# Reading the interface between a minibinder and a DUF1905 protein

Our target was a DUF1905 domain-containing protein: MSKYEFDARIIKHEGLDAGYIEFPYVVEKEFGKKGQVKVKAFFDGLLYRGSLVKMGHDCHIIGLTKEICKKIGKNSGDIVHVIIEEDLEERTIEIPAELLERLSADGTAMELFEKLSYTHKKEYVQWIMSAKKEKTRIQQIEKAVEMIKNRRKEP

Our starting design was a helical minibinder of 83 residues: SEEELRYLKEKAEDIRIVAEQLEKELENKGLLSEELRRLFNEVRRLLKEFAERSNKREIFEKLAKLLMKVYVKYYIAIMKANQ

Computed backbone of the complex, before any changes:
């Protein structure tokens, strides 16, 4: 498991308040991959899960959010201490077909569900899938749709 | 120049790969909005123009600007999903 530690200047990013940093190693050599590589990035010790991407630049980059920059007290032009490791956890939510059907039957519910974070979507799905009996699972799906329509972020 | 053309083709291929991967990730996570789908379609359209036309540099500059816009919106979508 490779760990990459370096200092980098935060570069201004159009559309993001704080910007991005350049990854100073050749990603294809280090990870054996082209395109994006999912990583754990520590910016001055603050953990962020993101991607190294190559977007017409000579090197890969990773973005820093406004929230991250605020928490570490830094902005574009500042030097940040970076630790990067490959993130081998894959984050995919498989939405149960019946939940998707019920959400789709109500366009408002579907829109609100799509706005939920990954974590909140996962909490609803896990809550529904924890039901052992089909009758209970169907009831929880109906309750979840109602909760989502009332703008609840978690079950 | 021939060196410039080779460079632009390599960078356009990097864009194609990244755009495809970002779109697939958003789709798999249920985060591929109509706005984002339209932007990825525009990336594909410009990649087709890049392959077909002689004004490679001009088209590449449009591609690079568009991909950065796509990345910003992708990044915002991913970060909101992780809240």

The site lay across the target's strands and neighboring loops. Target residues V53 and M55 offered a hydrophobic patch, with accessible backbone nearby at S51 and G63. Around it stood the target's polar Q36, positive K38 and K54, and negative D58. The binder met this surface with its first and third helices.

Every structure and binding outcome here came from computational prediction, and none was measured. Each step was compared with the parent, meaning the best design up to that point.

## 1. K29E

We began in helix 1 with K29E, where the binder's lysine had sat near another positive charge, target K38. The substitution was expected to improve binding, and this variant became the parent. The glutamate formed a salt bridge with target R91, so reversing the charge probably traded a repulsion for an attraction.

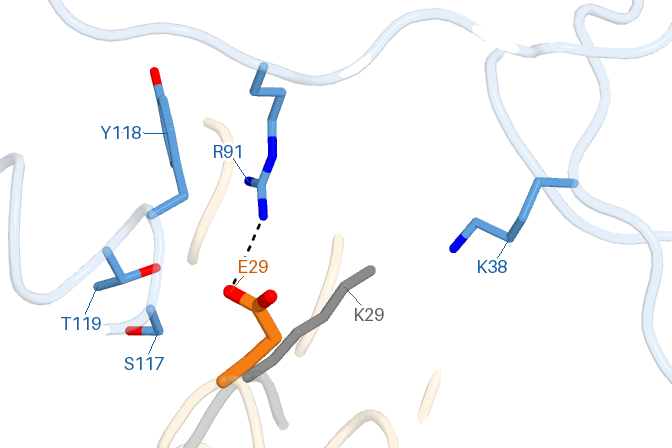
K29E, with the old side chain in gray, the new one in orange and target residues, including K38 and R91, in blue. Each close-up shows one of several predicted models, with close polar atoms joined by dashes; the text counts only contacts that most of the models share.

## 2. D14Q

D14Q replaced a helix 1 aspartate that rested against target K54. For predicted binding to the target, it was harmful, and the parent stayed. Glutamine still reached K54, but a neutral amide was presumably a poorer partner for that lysine than a negative carboxylate.

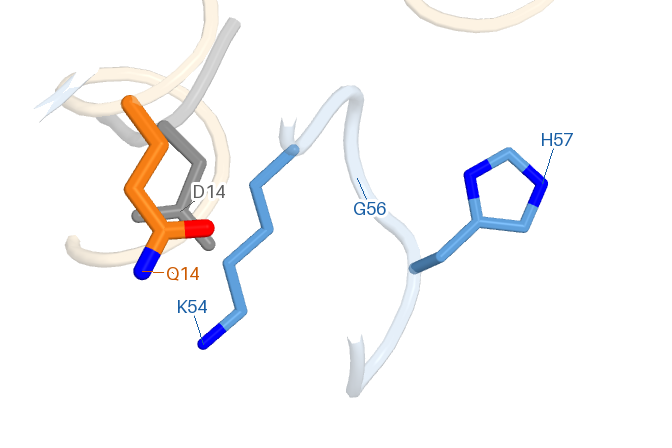
D14Q beside target K54, G56 and H57.

## 3. K11S/K65L

Next came K11S/K65L. Binder K11 had formed a salt bridge with target D58, lain against G56 and H57, and hydrogen-bonded to the H57 backbone, though it sat near the positive K54. Binder K65 had only grazed target E14.

Edited this way, the binder was predicted to bind less strongly. Neither new residue held a lasting contact. Serine was probably too short to reach the target loop, although the two substitutions were not tested apart.

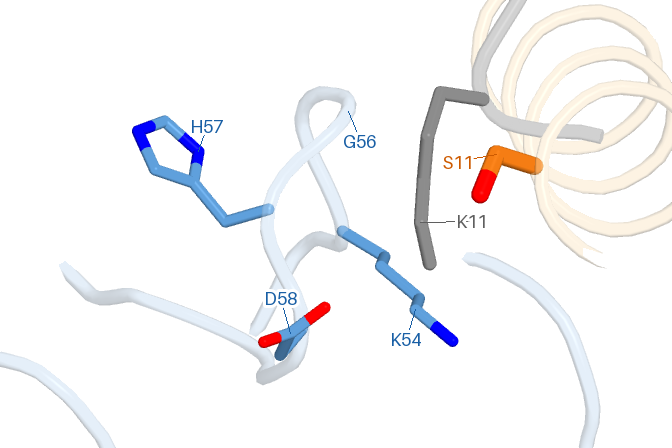
K11S beside target K54, G56, H57 and D58.

## 4. K11A/Y71R

K11A/Y71R changed that same loop-facing lysine along with a tyrosine in helix 3. The tyrosine had lain against target V53, M55 and G63 and hydrogen-bonded to the backbone of S51 and G63.

The pair was expected to weaken binding greatly, and the binder could not be placed reliably on the target. Putting a charge on the hydrophobic patch was a plausible cause, perhaps compounded by losing the lysine.

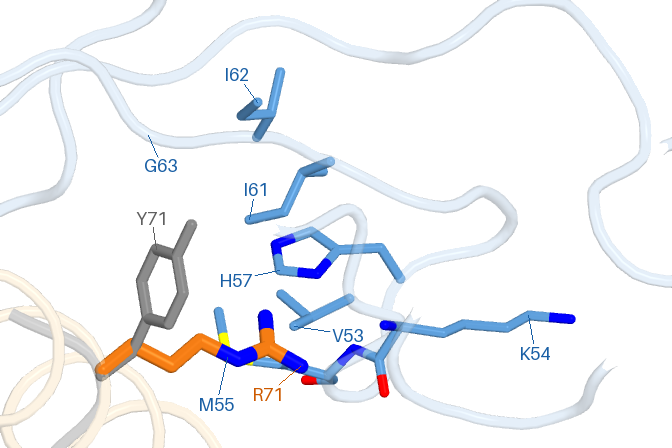
Y71R, laid onto the parent's pose, near target V53, M55 and G63.

## 5. Y7R/L67M

In Y7R/L67M, the binder gave up a tyrosine hydrogen-bonded to target D58 and a leucine touching target M55. For modelled binding, this was highly beneficial, and both substitutions were carried forward.

The methionine stayed against M55, while the arginine had no consistent partner in this structure. Elsewhere, binder L22 met target Q36, and binder Y74 gained a hydrogen bond to target S51. A flexible methionine may have let the helices settle better, but we could not credit either substitution alone.

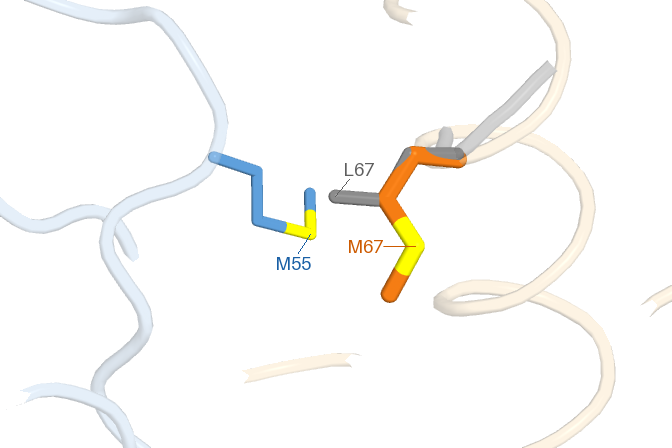
L67M beside target M55.

## 6. K11Y/E29Q

K11Y/E29Q replaced the binder's salt-bridge partners for target D58 and R91, respectively. With these substitutions, the binder was predicted to hold the target less strongly. The tyrosine touched target G56 and hydrogen-bonded to D58, and the glutamine hydrogen-bonded to R91. The partners were thus retained, which suggested that neutral hydrogen bonds did not make up for charge pairing at one or both sites.

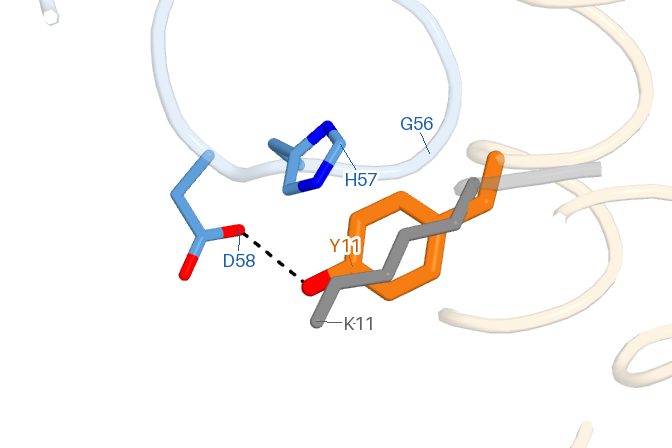
K11Y beside target G56, H57 and D58.

## 7. Q21E/V72I

Before Q21E/V72I, binder Q21 had leaned on target Q36 and hydrogen-bonded to the backbone of K34 and Q36, while binder V72 had touched target A18. The pair was expected to leave binding about as it was, so the parent stayed.

Glutamate lost the bond to K34 but kept the one to Q36 and lay along target G35. Isoleucine still met A18. Each replacement apparently resembled the original enough in shape to do similar work.

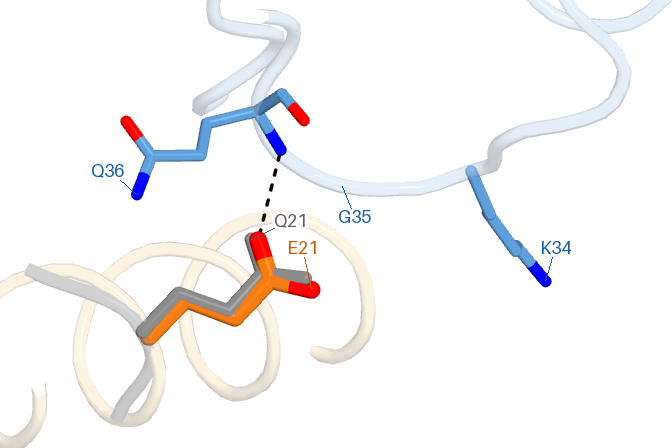
Q21E beside target K34, G35 and Q36.

## 8. G30Y/Y74L

G30Y/Y74L altered a binder loop glycine that brushed target H120 and a helix 3 tyrosine that hydrogen-bonded to target Q36 and S51. For predicted binding, the pair was very harmful, and it left no trustworthy arrangement of the complex to inspect. The loop may have needed glycine's backbone freedom, the interface may have needed the aromatic ring, or both.

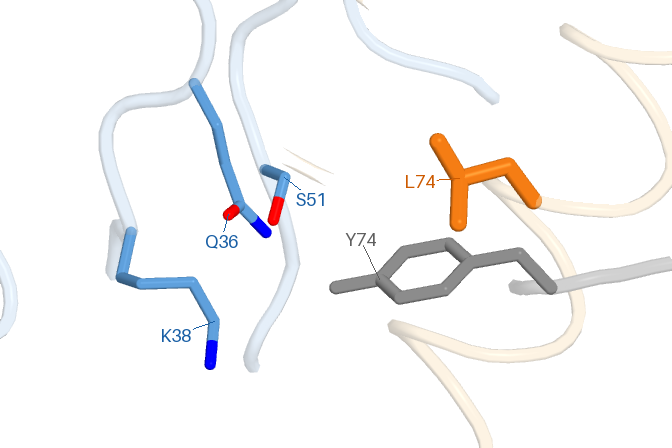
Y74L, laid onto the parent's pose, near target Q36, K38 and S51.

## 9. K69H/Y75H

K69H/Y75H put histidines into helix 3. Binder K69 had scarcely reached target L16, whereas binder Y75 had covered target G50, G63 and T65. So edited, the binder was computed to bind less strongly.

Binder H69 remained peripheral, and H75 instead touched and hydrogen-bonded to target Y48. The bond from binder Y74 to target S51 also disappeared. A smaller, more polar ring may have covered the strands less well, though H69 could have contributed.

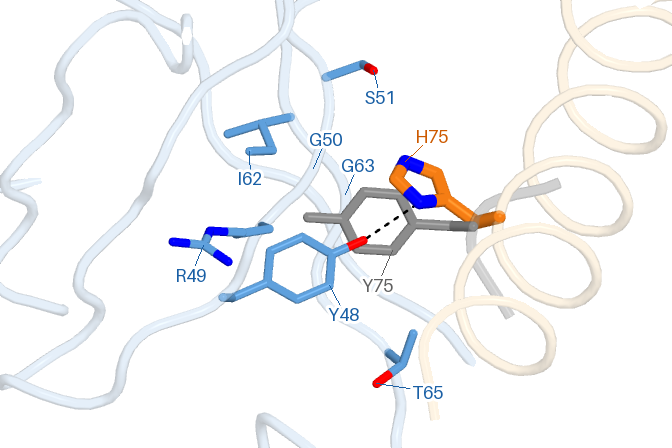
Y75H among target Y48, G50, G63 and T65.

## 10. I15N

Back in helix 1, I15N replaced an isoleucine that sat against target M55. It was expected to weaken binding and was not kept. Asparagine still touched M55, but a polar amide gives up favorable interactions with water when it lies against a greasy side chain, and that probably made the contact less rewarding.

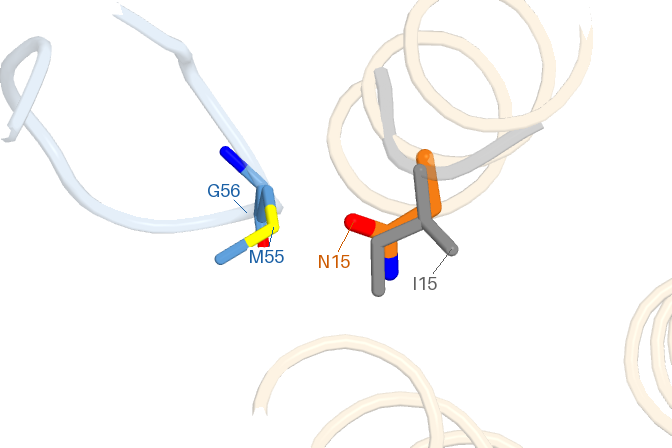
I15N beside target M55 and G56.

## 11. Y74A

Y74A removed both the ring and the hydroxyl of the tyrosine that bonded to target Q36 and S51. For modelled binding, it was harmful. Alanine made no stable contact, and neighboring binder Y75 traded target G63 and T65 for S51. The larger side chain seemed both to supply contact and to help position its neighbor.

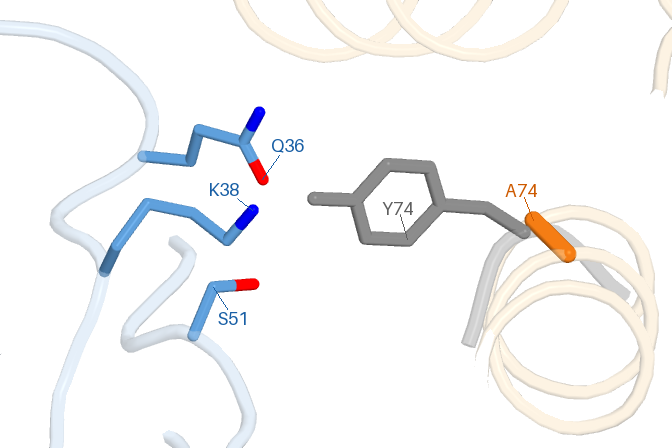
Y74A beside target Q36, K38 and S51.

## 12. Y74F

Y74F removed only the hydroxyl from that same partner of target Q36 and S51. With this substitution, the binder was predicted to bind about as strongly, and the parent kept its tyrosine.

Phenylalanine merely skimmed target Q36, K38 and S51, without the hydrogen bonds. Set beside the alanine result and the leucine-containing pair, this suggested that the aromatic ring mattered more than the bonds its hydroxyl made.

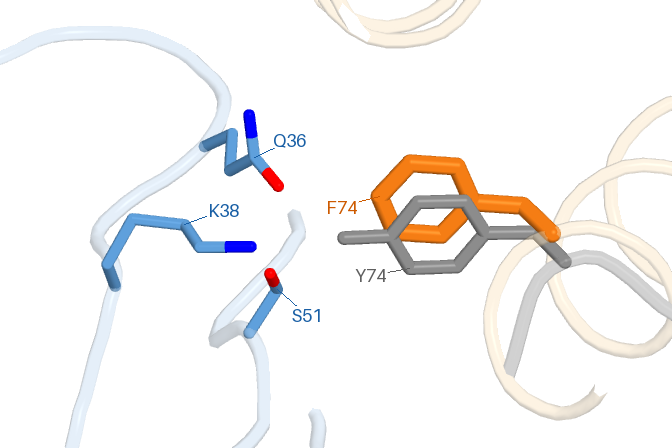
Y74F beside target Q36, K38 and S51.

## 13. E25R/M67F

E25R/M67F involved both contacting helices. Binder E25 had formed a hydrogen bond with target Q36 and a salt bridge with K38, and binder M67 had rested on target M55.

The pair was expected to weaken binding sharply, and no dependable bound structure emerged. Arginine may have been repelled by K38, and a rigid phenylalanine may have crowded M55, but we could not separate those possibilities.

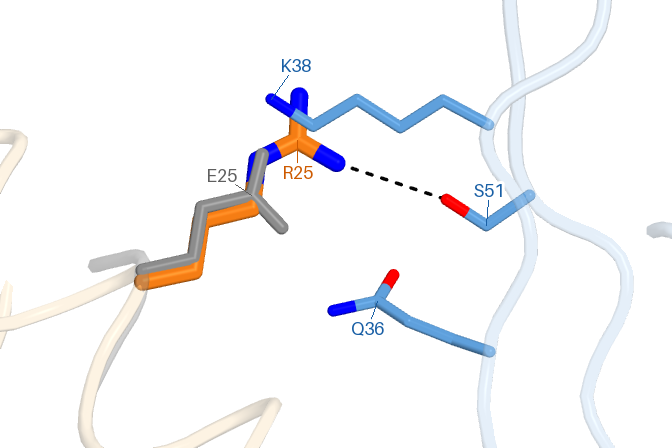
E25R beside target Q36, K38 and S51.

## 14. Q21T

Q21T shortened the glutamine that reached the backbone of target K34 and Q36. For predicted binding, it was very harmful. Threonine still touched Q36, but the backbone hydrogen bonds were gone. Since glutamate had been tolerated here, the position likely needed a polar side chain long enough to reach that backbone.

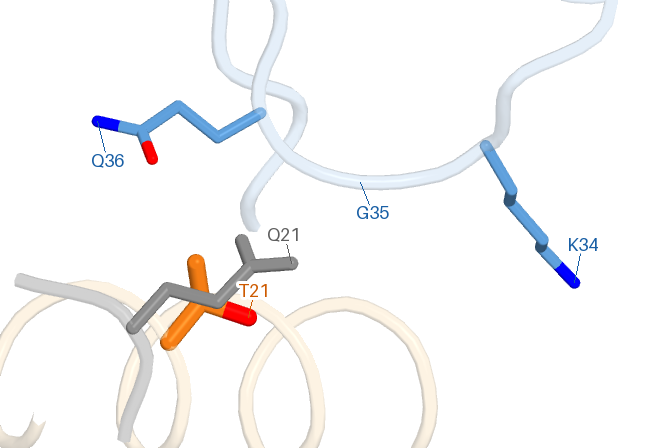
Q21T beside target K34, G35 and Q36.

## 15. N28H/Y75L

N28H/Y75L replaced a helix 1 asparagine that grazed target S117 and the tyrosine lying over target G50, G63 and T65. Edited this way, the binder was predicted to bind more strongly, and it became the parent.

Histidine found no regular partner, and leucine sat on G63. Elsewhere, binder Q21, Y74 and M79 gained close contact with target G35, S51 and E67, respectively. A compact nonpolar residue at position 75 may have let its neighbors draw closer, although its effect was not isolated.

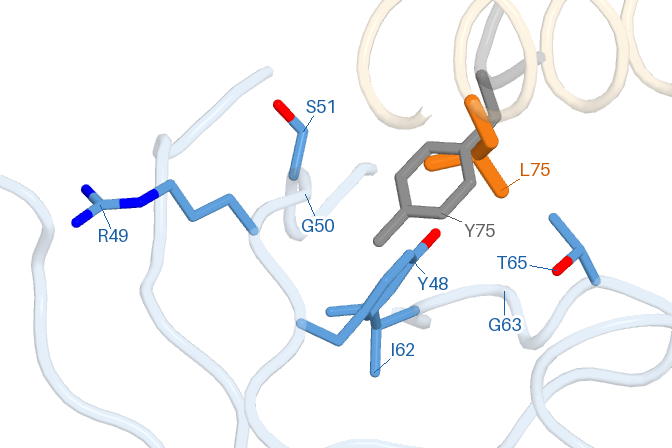
Y75L among target Y48, G50, S51, G63 and T65.

## 16. V18L/I78V

Before V18L/I78V, binder V18 had nestled against target G35 and V53, and binder I78 had lightly brushed target R49. The pair was expected to weaken binding greatly and was set aside.

Leucine met target V53 and M55, while the new valine had no persistent contact. Binder Q21 and L22 lost their snug fit against target Q36, and binder Y71 lost its bond to the target S51 backbone. Extra bulk at position 18 may have wedged the surfaces apart, though I78V could have shared the blame.

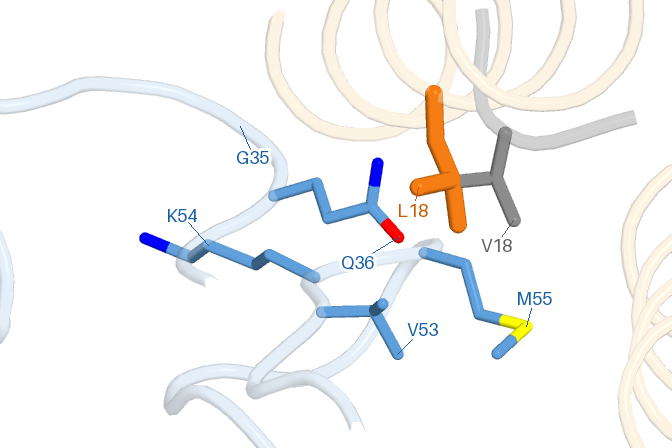
V18L among target G35, Q36, V53 and M55.

## 17. Y71K

Y71K changed only the tyrosine that covered target V53 and M55 and bonded to the backbone of S51 and G63. For computed binding, it was very harmful. The binder adopted a different pose, with lysine touching M55 and hydrogen-bonding to its backbone. As with the earlier arginine, a flexible, charged chain apparently could not replace a ring that combined nonpolar contact with a well-placed hydroxyl.

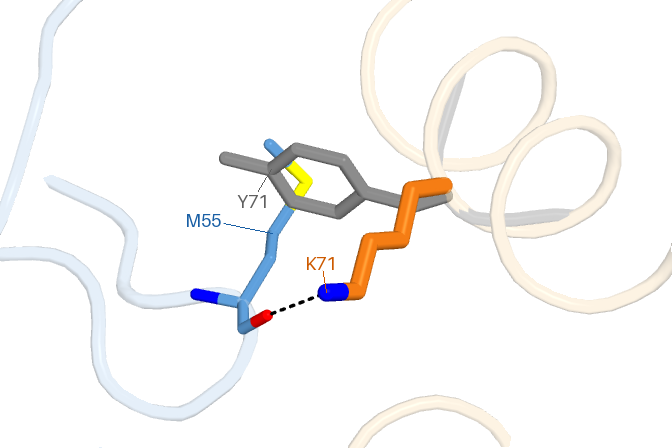
Y71K beside target M55, with the parent laid onto the new pose.

## The best design and what this target wanted

The best design came from step 15 and carried Y7R/N28H/K29E/L67M/Y75L: SEEELRRLKEKAEDIRIVAEQLEKELEHEGLLSEELRRLFNEVRRLLKEFAERSNKREIFEKLAKLMMKVYVKYLIAIMKANQ

It was predicted to bind far better than the start, with a confidently modelled interface. In that structure, binder R7 formed the salt bridge to target D58, while binder K11 lay against target G56.

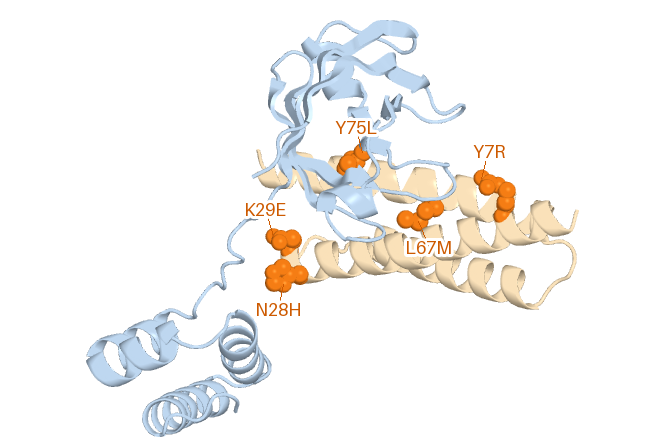
The whole final complex, with the target in pale blue, the binder in pale orange and side chains that differ from the start as orange spheres.

So what did the predictions favor? At the center, they favored nonpolar cover for target V53 and M55, supplied by binder I15, V18, M67, M68 and Y71, with that tyrosine also bonding to the strand backbone. Farther along helix 3, they favored an aromatic ring at position 74, with or without a hydroxyl, and leucine at 75, at least alongside N28H.

On helix 1, they favored a long polar side chain at position 21 to reach the target backbone around Q36. They also leaned toward charges complementary to the target's: acidic residues at binder positions 14 and 29 and, on the less certain evidence of paired substitutions, an acid at 25 and basic residues at 7 and 11.

The predictions argued against a positive charge at binder position 71, a polar residue at 15, a short side chain at 21 and loss of the ring at 74. More tentatively, they warned against added bulk at 18 or 67, histidine at 75 and replacement of the loop glycine at 30.